# Minibinder mutations against a Chloroflexota ATP-binding protein

The target is an ATP-binding protein from Chloroflexota, possibly a single domain of it.

Target sequence: MPGNLRGQLEEARRRREVEQREFERQQAALHNGDIARGVHQRILIVGPCASGKSALVEALRQQGYNAHSAAQEHSHVKTMWLMNKPSHLIYLEVGIEAIKRRRNISWGAEYLQEENLRLAHARVHADCIINTDNLTPEQVVARALTFLHEAGLRE

Starting minibinder: QKIRKRSRREIEEIIFEILFEYQLRELEREFKELMKKYGKLDPDVVKEYSEHFKELKELYKEFKAKQ

Computed backbone of the complex, before any changes:
């Protein structure tokens, strides 16, 4: 049940009950993810399981970028990715048929749909969306680099 | 007993600590549930969770270093 995680959050808030109004003000300041991004280059990659986040992070780091990933697909807090304070957000899309080709997994489309719901806020705010279904890892890197070079040329 | 006003920085620190604990436990719980339900996970899935734990811990270290 989702209540275990909500229960932990609620318990922390009860222990700091006086701070709950400050927590609510912080939530309002986020404006569903409109909180200011970082001003230093920090590239954040998000996407469902099997979308290739780790491979892209490693490839971008080899090119000198400050690249990271976040487990937004495993968070019931829709704005969790903002903890990273990224300057740029890359979203990797993947469909269930591509996941089945890449991984020997027993869970199916319902789980991917759940992950996509957790990712919805990040997707709306992504600076670059790469659909990976029919791309090799090298092609995904090339698409990400094209985006990053264009963003860097505007500095 | 006296309630002090908190700065934006103090609020962000409190929220960060809550979210860090929450996310760490959520990752641990989901990994354990998948292992229990399916027995073995694809090695790439296990690696992906491992990288998520690593990234979260690195983020926390960066956060604490600014204190």
């Amino acid at each position: 049940m989702p209540g275990n995680l909500r229960g932990q959050l609620e318990e922390a808030r009860r222990r700091r009950e006086v701070e709950q109004r400050e927590f609510e003000r912080q939530q309002a300041a986020l404006h569903n993810g409109d909180i200011a991004r970082g001003v230093h280059q920090r590239i954040l990659i998000v996407g469902p399981c099997a979308s290739g986040k780790s491979a892209l992070v490693e490839a971008l780091r080899q090119q000198g970028y400050n690249a990271h990933s976040a487990a937004q697909e495993h968070s019931h807090v829709k704005t969790m990715w903002l903890m990273n304070k990224p300057s740029h957000l890359i979203y990797l899309e993947v469909g269930i048929e591509a996941i089945k080709r890449r991984r020997n997994i027993s869970w199916g489309a319902e789980y991917l749909q759940e992950e996509n719901l957790r990712l919805a806020h990040a997707r709306v705010h992504a600076d670059c969306i790469i659909n990976t279904d029919n791309l090799t890892p090298e092609q995904v890197v090339a698409r990400a680099l094209t985006f990053l070079h264009e963003a860097g040329l505007r500095e | 007993q006296k309630i002090r006003k908190r700065s934006r920085r103090e609020i962000e620190e409190i929220i960060f600590e809550i979210l860090f604990e929450y996310q760490l436990r959520e990752l641990e719980r989901e990994f354990k549930e998948l292992m229990k339900k399916y027995g073995k996970l694809d090695p790439d899935v296990v690696k992906e969770y491992s990288e998520h734990f690593k990234e979260l811990k690195e983020l926390y270290k960066e956060f604490k270093a600014k204190q």

Every structure and binding outcome here is a computed prediction, and none has been measured.

## R25K+E26L

Both mutations fall in the binder's first helix, where Arg25 has no stable contact with the target and Glu26 hydrogen-bonds to the target's His76. The mutant comes out far behind the starting design in the prediction.

The model cannot place it reliably on the target. Lysine keeps the charge at position 25, whereas leucine cannot make the hydrogen bond, so E26L is the likelier cause, though neither is tested alone. The starting sequence remains the working design.

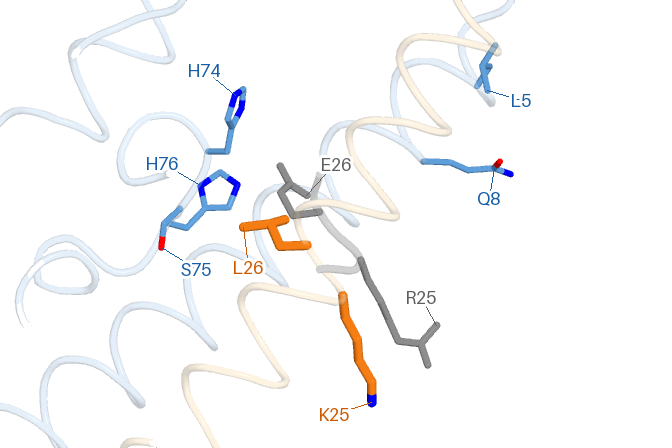
R25K+E26L near target His74, Ser75 and His76, with old side chains in gray, new ones in orange and target residues in blue. These views use one predicted model apiece and draw its polar contacts as dashes; the text goes by what most predictions agree on, which may be fewer bonds.

## E48D

Glu48, in the binder's second helix, rests against the target's Cys49, hydrogen-bonds to the backbone of Ala50 and forms salt bridges with Lys53 and Arg103. It also lies near the like charge of target Glu73. Shortening it to aspartate leaves predicted binding about unchanged.

Asp48 keeps only the Arg103 salt bridge. That may be the interaction that matters most, or relief from Glu73 may offset the losses. The mutation is not kept.

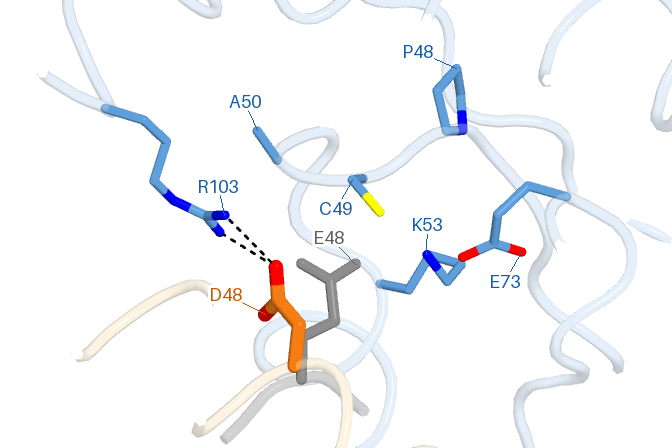
E48D with target Cys49, Ala50, Lys53, Glu73 and Arg103.

## R29Q+L59M

Binder Arg29, in the first helix, only grazes the target's His76, while Leu59, in the second, lies against target Met83 and Asn84. The mutant finishes level with the working design in the prediction.

Gln29 makes no lasting contact, and Met59 covers the same residues as leucine did. Trading one flexible hydrophobic side chain for another seems to cost little here. Neither mutation is carried forward.

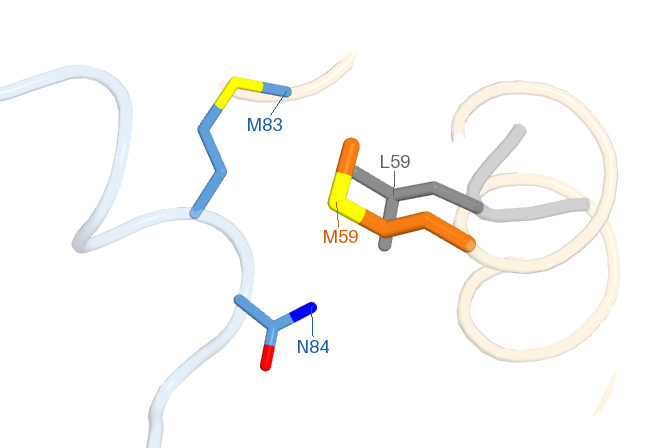
L59M beside target Met83 and Asn84.

## E51H+H52F

Of these neighbors in the binder's second helix, Glu51 brushes the target's Ser54, and His52 sits against target Ala71 and hydrogen-bonds to Glu73. The pair is predicted to diminish binding sharply.

The binder shifts on the target. His51 meets Ser54 and hydrogen-bonds to Ser69, while Phe52 lies among Lys53, Ala71, Glu73 and His74. The broader contact may be a poor trade, since phenylalanine puts a nonpolar ring beside Glu73 and offers it no hydrogen bond. His51 could also contribute, and both mutations are dropped.

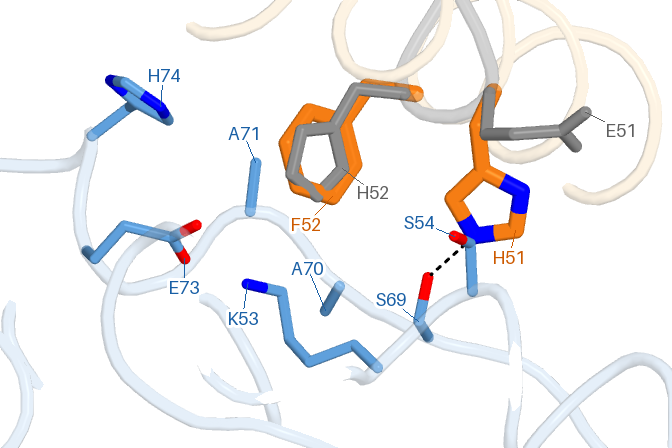
E51H+H52F among target Lys53, Ser54, Ser69, Ala71, Glu73 and His74.

## E55N

From the second helix, binder Glu55 forms a salt bridge with the target's Arg61 and both touches and hydrogen-bonds to His68. With asparagine in its place, the design is far less likely to bind, by the model.

No dependable bound arrangement emerges. Asparagine is neutral and shorter, so it gives up the salt bridge and may fall short of His68 as well. Glu55 stays.

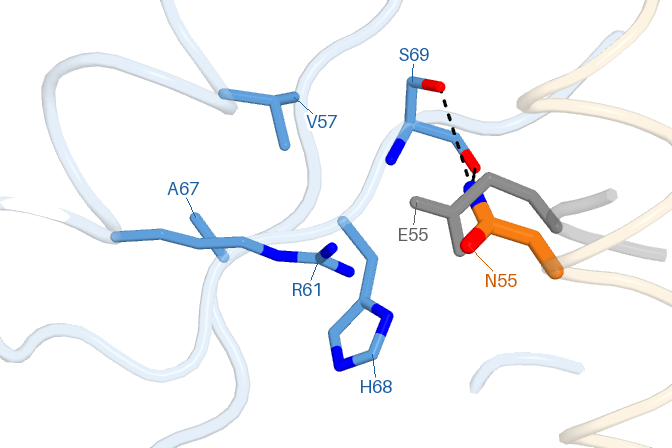
E55N facing target Arg61 and His68.

## E62L

Near the end of the second helix, binder Glu62 pairs with the target's Arg42 in a salt bridge. Leucine here brings a large predicted loss.

The model finds no convincing way to dock the mutant. Leucine suits a helix but cannot balance arginine's charge, which suggests that this ion pair helps hold the binder in place. The working design is unchanged.

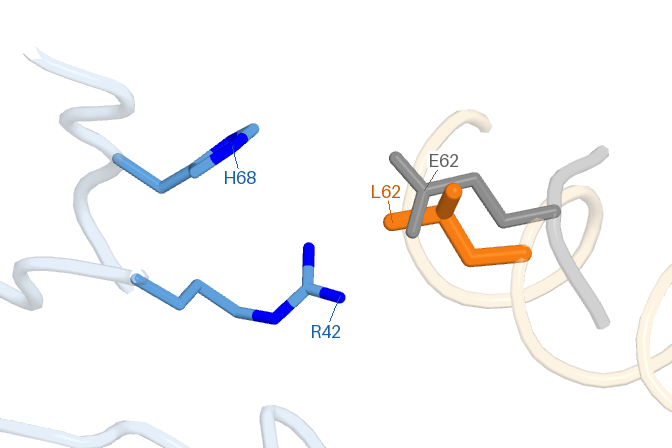
E62L near target Arg42 and His68.

## Y22W+E30K

In the binder's first helix, Tyr22 leans on the target's Val77, while Glu30 touches and hydrogen-bonds to target His74 and forms a salt bridge with Arg118. The prediction shows neither a clear gain nor a clear loss.

Trp22 lies against target Arg16, and Lys30 faces the like charge of Arg118. Elsewhere, binder Arg8 picks up target Leu30 and binder Tyr38 leaves target Ser106. Either the Arg118 salt bridge is dispensable or the new contacts compensate for it. The pair is not adopted.

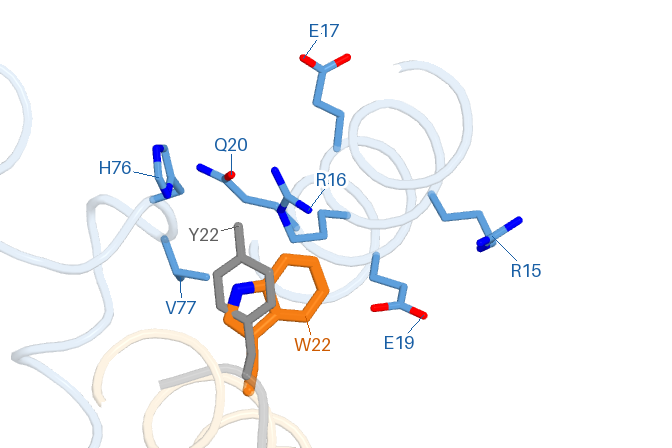
Y22W with target Arg16, Glu19, Gln20 and Val77.

## E62Q

This mutation returns to binder Glu62, the partner of target Arg42, and swaps its carboxylate for an amide. The result is a much poorer predicted binder.

Again the model cannot settle on a complex. Glutamine has nearly the shape of glutamate and can still hydrogen-bond, so this result and E62L together point to negative charge as the requirement. Glu62 is retained.

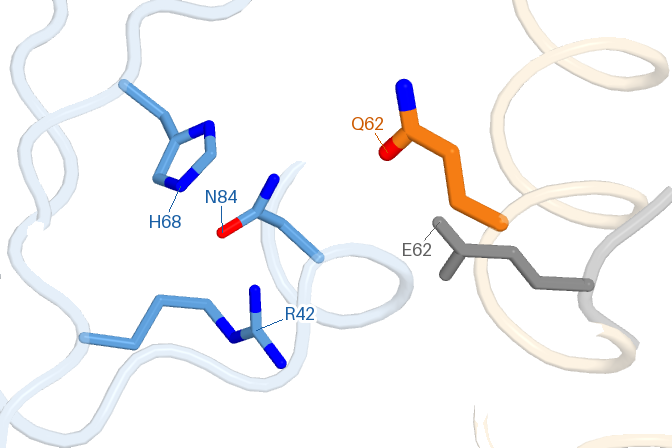
E62Q near target Arg42, His68 and Asn84.

## D42E+E48L

Asp42, in the loop between the binder's helices, touches the target's Arg103 and hydrogen-bonds to the backbone of Asn104. Binder Glu48 engages target Cys49, Ala50, Lys53 and Arg103. Mutating both puts the design well behind in the prediction.

Its placement is too uncertain to read contacts from. Leucine removes the charge that the tolerated E48D preserved, a plausible cause, but the longer Glu42 may also fit the loop badly. Both are discarded.

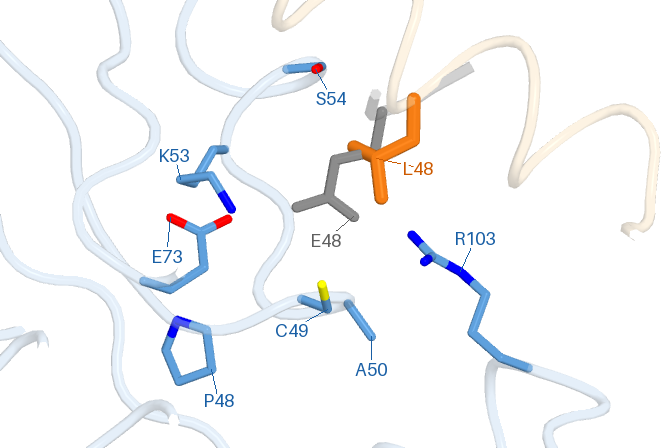
E48L, overlaid on the working design's pose, with target Cys49, Ala50, Lys53 and Arg103.

## F16Y+V45L

Binder Phe16, in the first helix, rests on the target's Met83, and Val45, early in the second, rests on target Trp107. Together the mutations are predicted to boost binding.

The new side chains make only light contact, Tyr16 with Met83 and Leu45 with target Cys49 and Trp107, but the binder as a whole shifts. Its Ile18 reaches target Gln26, its Gln23 reaches Met83, and its Arg29 forms a salt bridge with Glu19. Hydrogen bonds from binder Gln23 to Ser75 and from binder Asp42 to the Asn104 backbone are lost.

The gain may come from this reseating by slightly larger side chains, and it cannot be assigned to either one. F16Y+V45L becomes the working design.

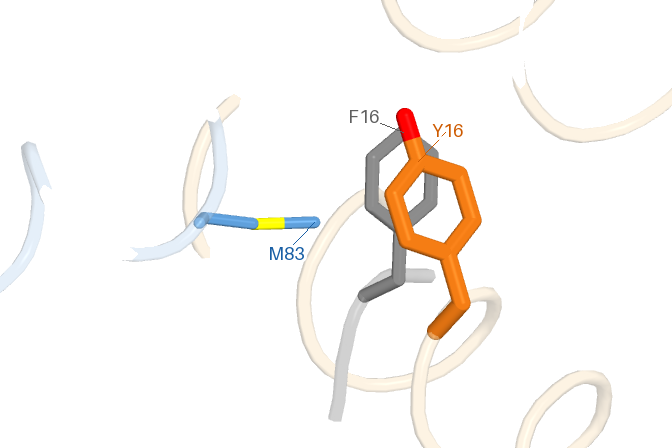
F16Y beside target Met83.

## E30M+E62L

In the new working design, binder Glu30 touches target His74 and pairs with Arg118, and binder Glu62 still pairs with target Arg42. Replacing both acids with hydrophobic residues gives a steep predicted loss.

The mutant has no well-defined position on the target. E62L alone did the same to the starting design and could account for the whole effect, so little can be concluded about Met30. Neither is kept.

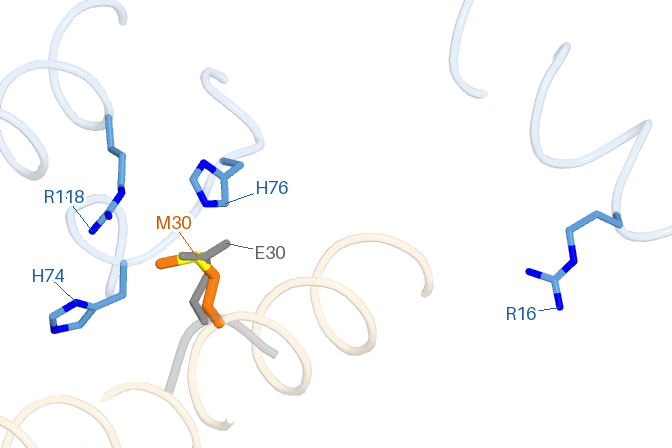
E30M with target His74, His76 and Arg118.

## L19E+L34V

Both leucines belong to the binder's first helix, Leu19 lying against target Phe23 and Met83, and Leu34 against target Tyr111. By the model, the mutant is much less likely to bind.

The prediction yields no trustworthy complex. Glu19 would bring a charge into a hydrophobic patch, while valine is shorter than leucine and less favorable in a helix. Either could be responsible, and both leucines stay.

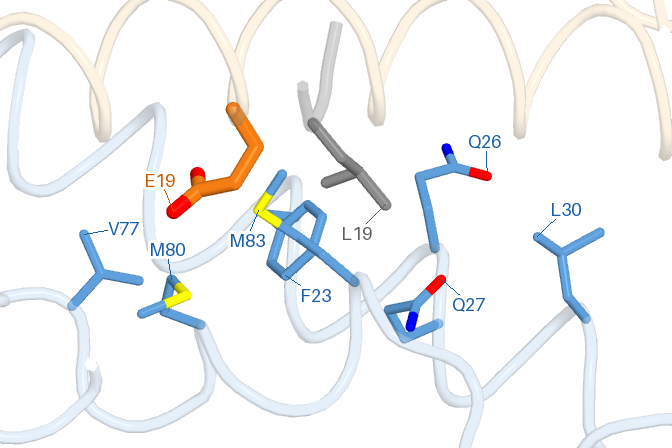
L19E among target Phe23, Gln27, Met80 and Met83.

## L27A+E55D

Binder Leu27, in the first helix, makes glancing contact with target Ala71 and His74, and binder Glu55 holds target Arg61 and His68. Shortening both is predicted to diminish binding greatly.

The model is unsure where the mutant sits. Aspartate keeps the charge but, like asparagine earlier, may lack the reach. Alanine could also weaken packing at the interface or between the binder's helices, so the need for length at position 55 remains an inference. The pair is set aside.

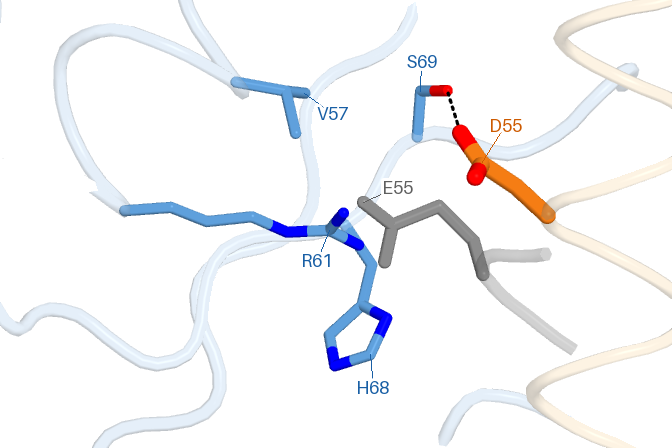
E55D facing target Arg61 and His68.

## Y49F

Tyr49, in the binder's second helix, lies against the target's His74 and hydrogen-bonds to it in the working design. Without its hydroxyl, the design comes out ahead in the prediction.

Phe49 keeps the ring contact with His74. The binder's Asp42 now meets target Ile105 and Ser106, with a backbone hydrogen bond to the latter. Meanwhile binder Ile18 leaves Gln26, Glu48 loses its salt bridge with Lys53, and Glu55 no longer rests against His68, though it still hydrogen-bonds to it.

The ring appears to be enough at this position, and removing the hydroxyl may let the nearby loop settle more closely. Y49F joins F16Y+V45L in the working design.

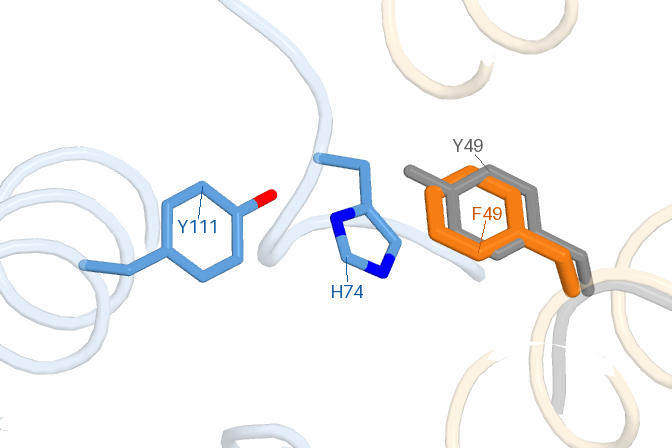
Y49F with target His74 and Tyr111.

## E55K

Binder Glu55 still has its salt bridge with target Arg61 and its hydrogen bond to His68. Reversing its charge makes a far poorer predicted binder.

Lys55 has neither interaction and sits near the positive Arg61, while binder Lys66 ends up near the likewise positive target Arg42. Repulsion probably adds to the loss of the salt bridge. Every replacement tried here fits a need for both the charge and the length of glutamate, which is retained.

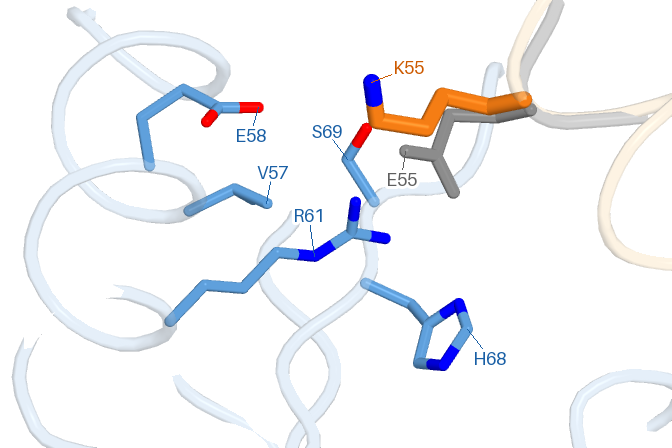
E55K near target Val57, Arg61 and His68.

## D44G+E48D

At the start of the second helix, binder Asp44 lies against the target's Arg103. Binder Glu48 forms a salt bridge with the same arginine and contacts target Cys49 and Ala50. The mutant falls far behind in the prediction.

Gly44 makes no stable contact, Asp48 keeps only the Arg103 salt bridge, and binder Asp42 loses its contact with target Ile105 and its backbone hydrogen bond to Ser106. E48D was neutral in the starting design, so suspicion falls on glycine, which removes an acid near Arg103 and may loosen the helix. E48D could behave differently in this background, however. Neither is carried forward.

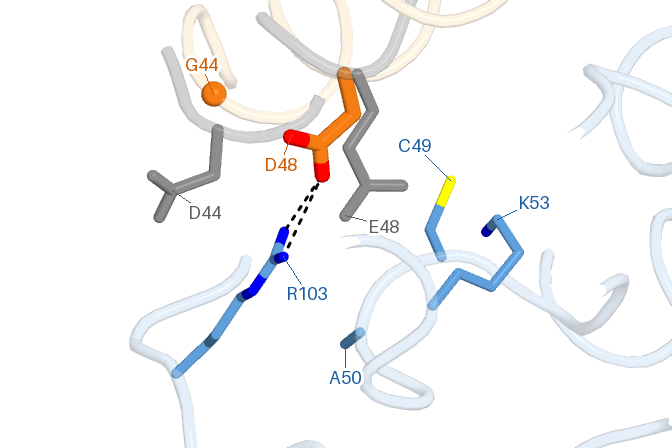
D44G+E48D with target Cys49, Ala50, Lys53 and Arg103.

## Final design

The best design carries F16Y+V45L+Y49F. It is a far better predicted binder than the starting sequence, and its interface is modelled with confidence.

Final sequence: QKIRKRSRREIEEIIYEILFEYQLRELEREFKELMKKYGKLDPDLVKEFSEHFKELKELYKEFKAKQ

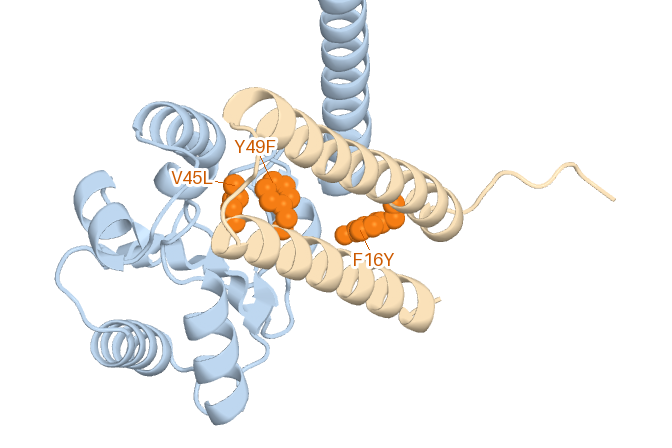
The final complex, with the target in pale blue, the binder in pale orange and side chains that differ from the start as orange spheres.

## What the target wants from a binder

The predictions favor acidic side chains along the binder's second helix, facing the target's arginines. The evidence is clearest for Glu55, opposite Arg61 and His68, and for Glu62, opposite Arg42. Around target Arg103, they appear to favor keeping Asp44 and an acid at position 48, with Asp42 holding the adjoining target loop at Ser106.

They also favor hydrophobic and aromatic contacts: binder Phe49 against target His74, and the combination of Tyr16 by target Met83 with Leu45 by target Cys49 and Trp107. On evidence from paired mutations only, the binder should also keep Leu19 against Phe23 and Met83, Leu34 against Tyr111, Leu27 by His74, and the hydrogen bonds of Glu26 to the Ser75–His76 loop and of His52 to Glu73. Binder positions 22, 29, 30 and 59 seem more tolerant, at least in the combinations tried on the starting design.

Above all, the predictions argue against removing the charge at binder position 55 or 62, or reversing it at 55. More tentatively, they disfavor a shorter acid at 55, a charge at 19, glycine at 44, and nonpolar replacements at 26, 48 and 52.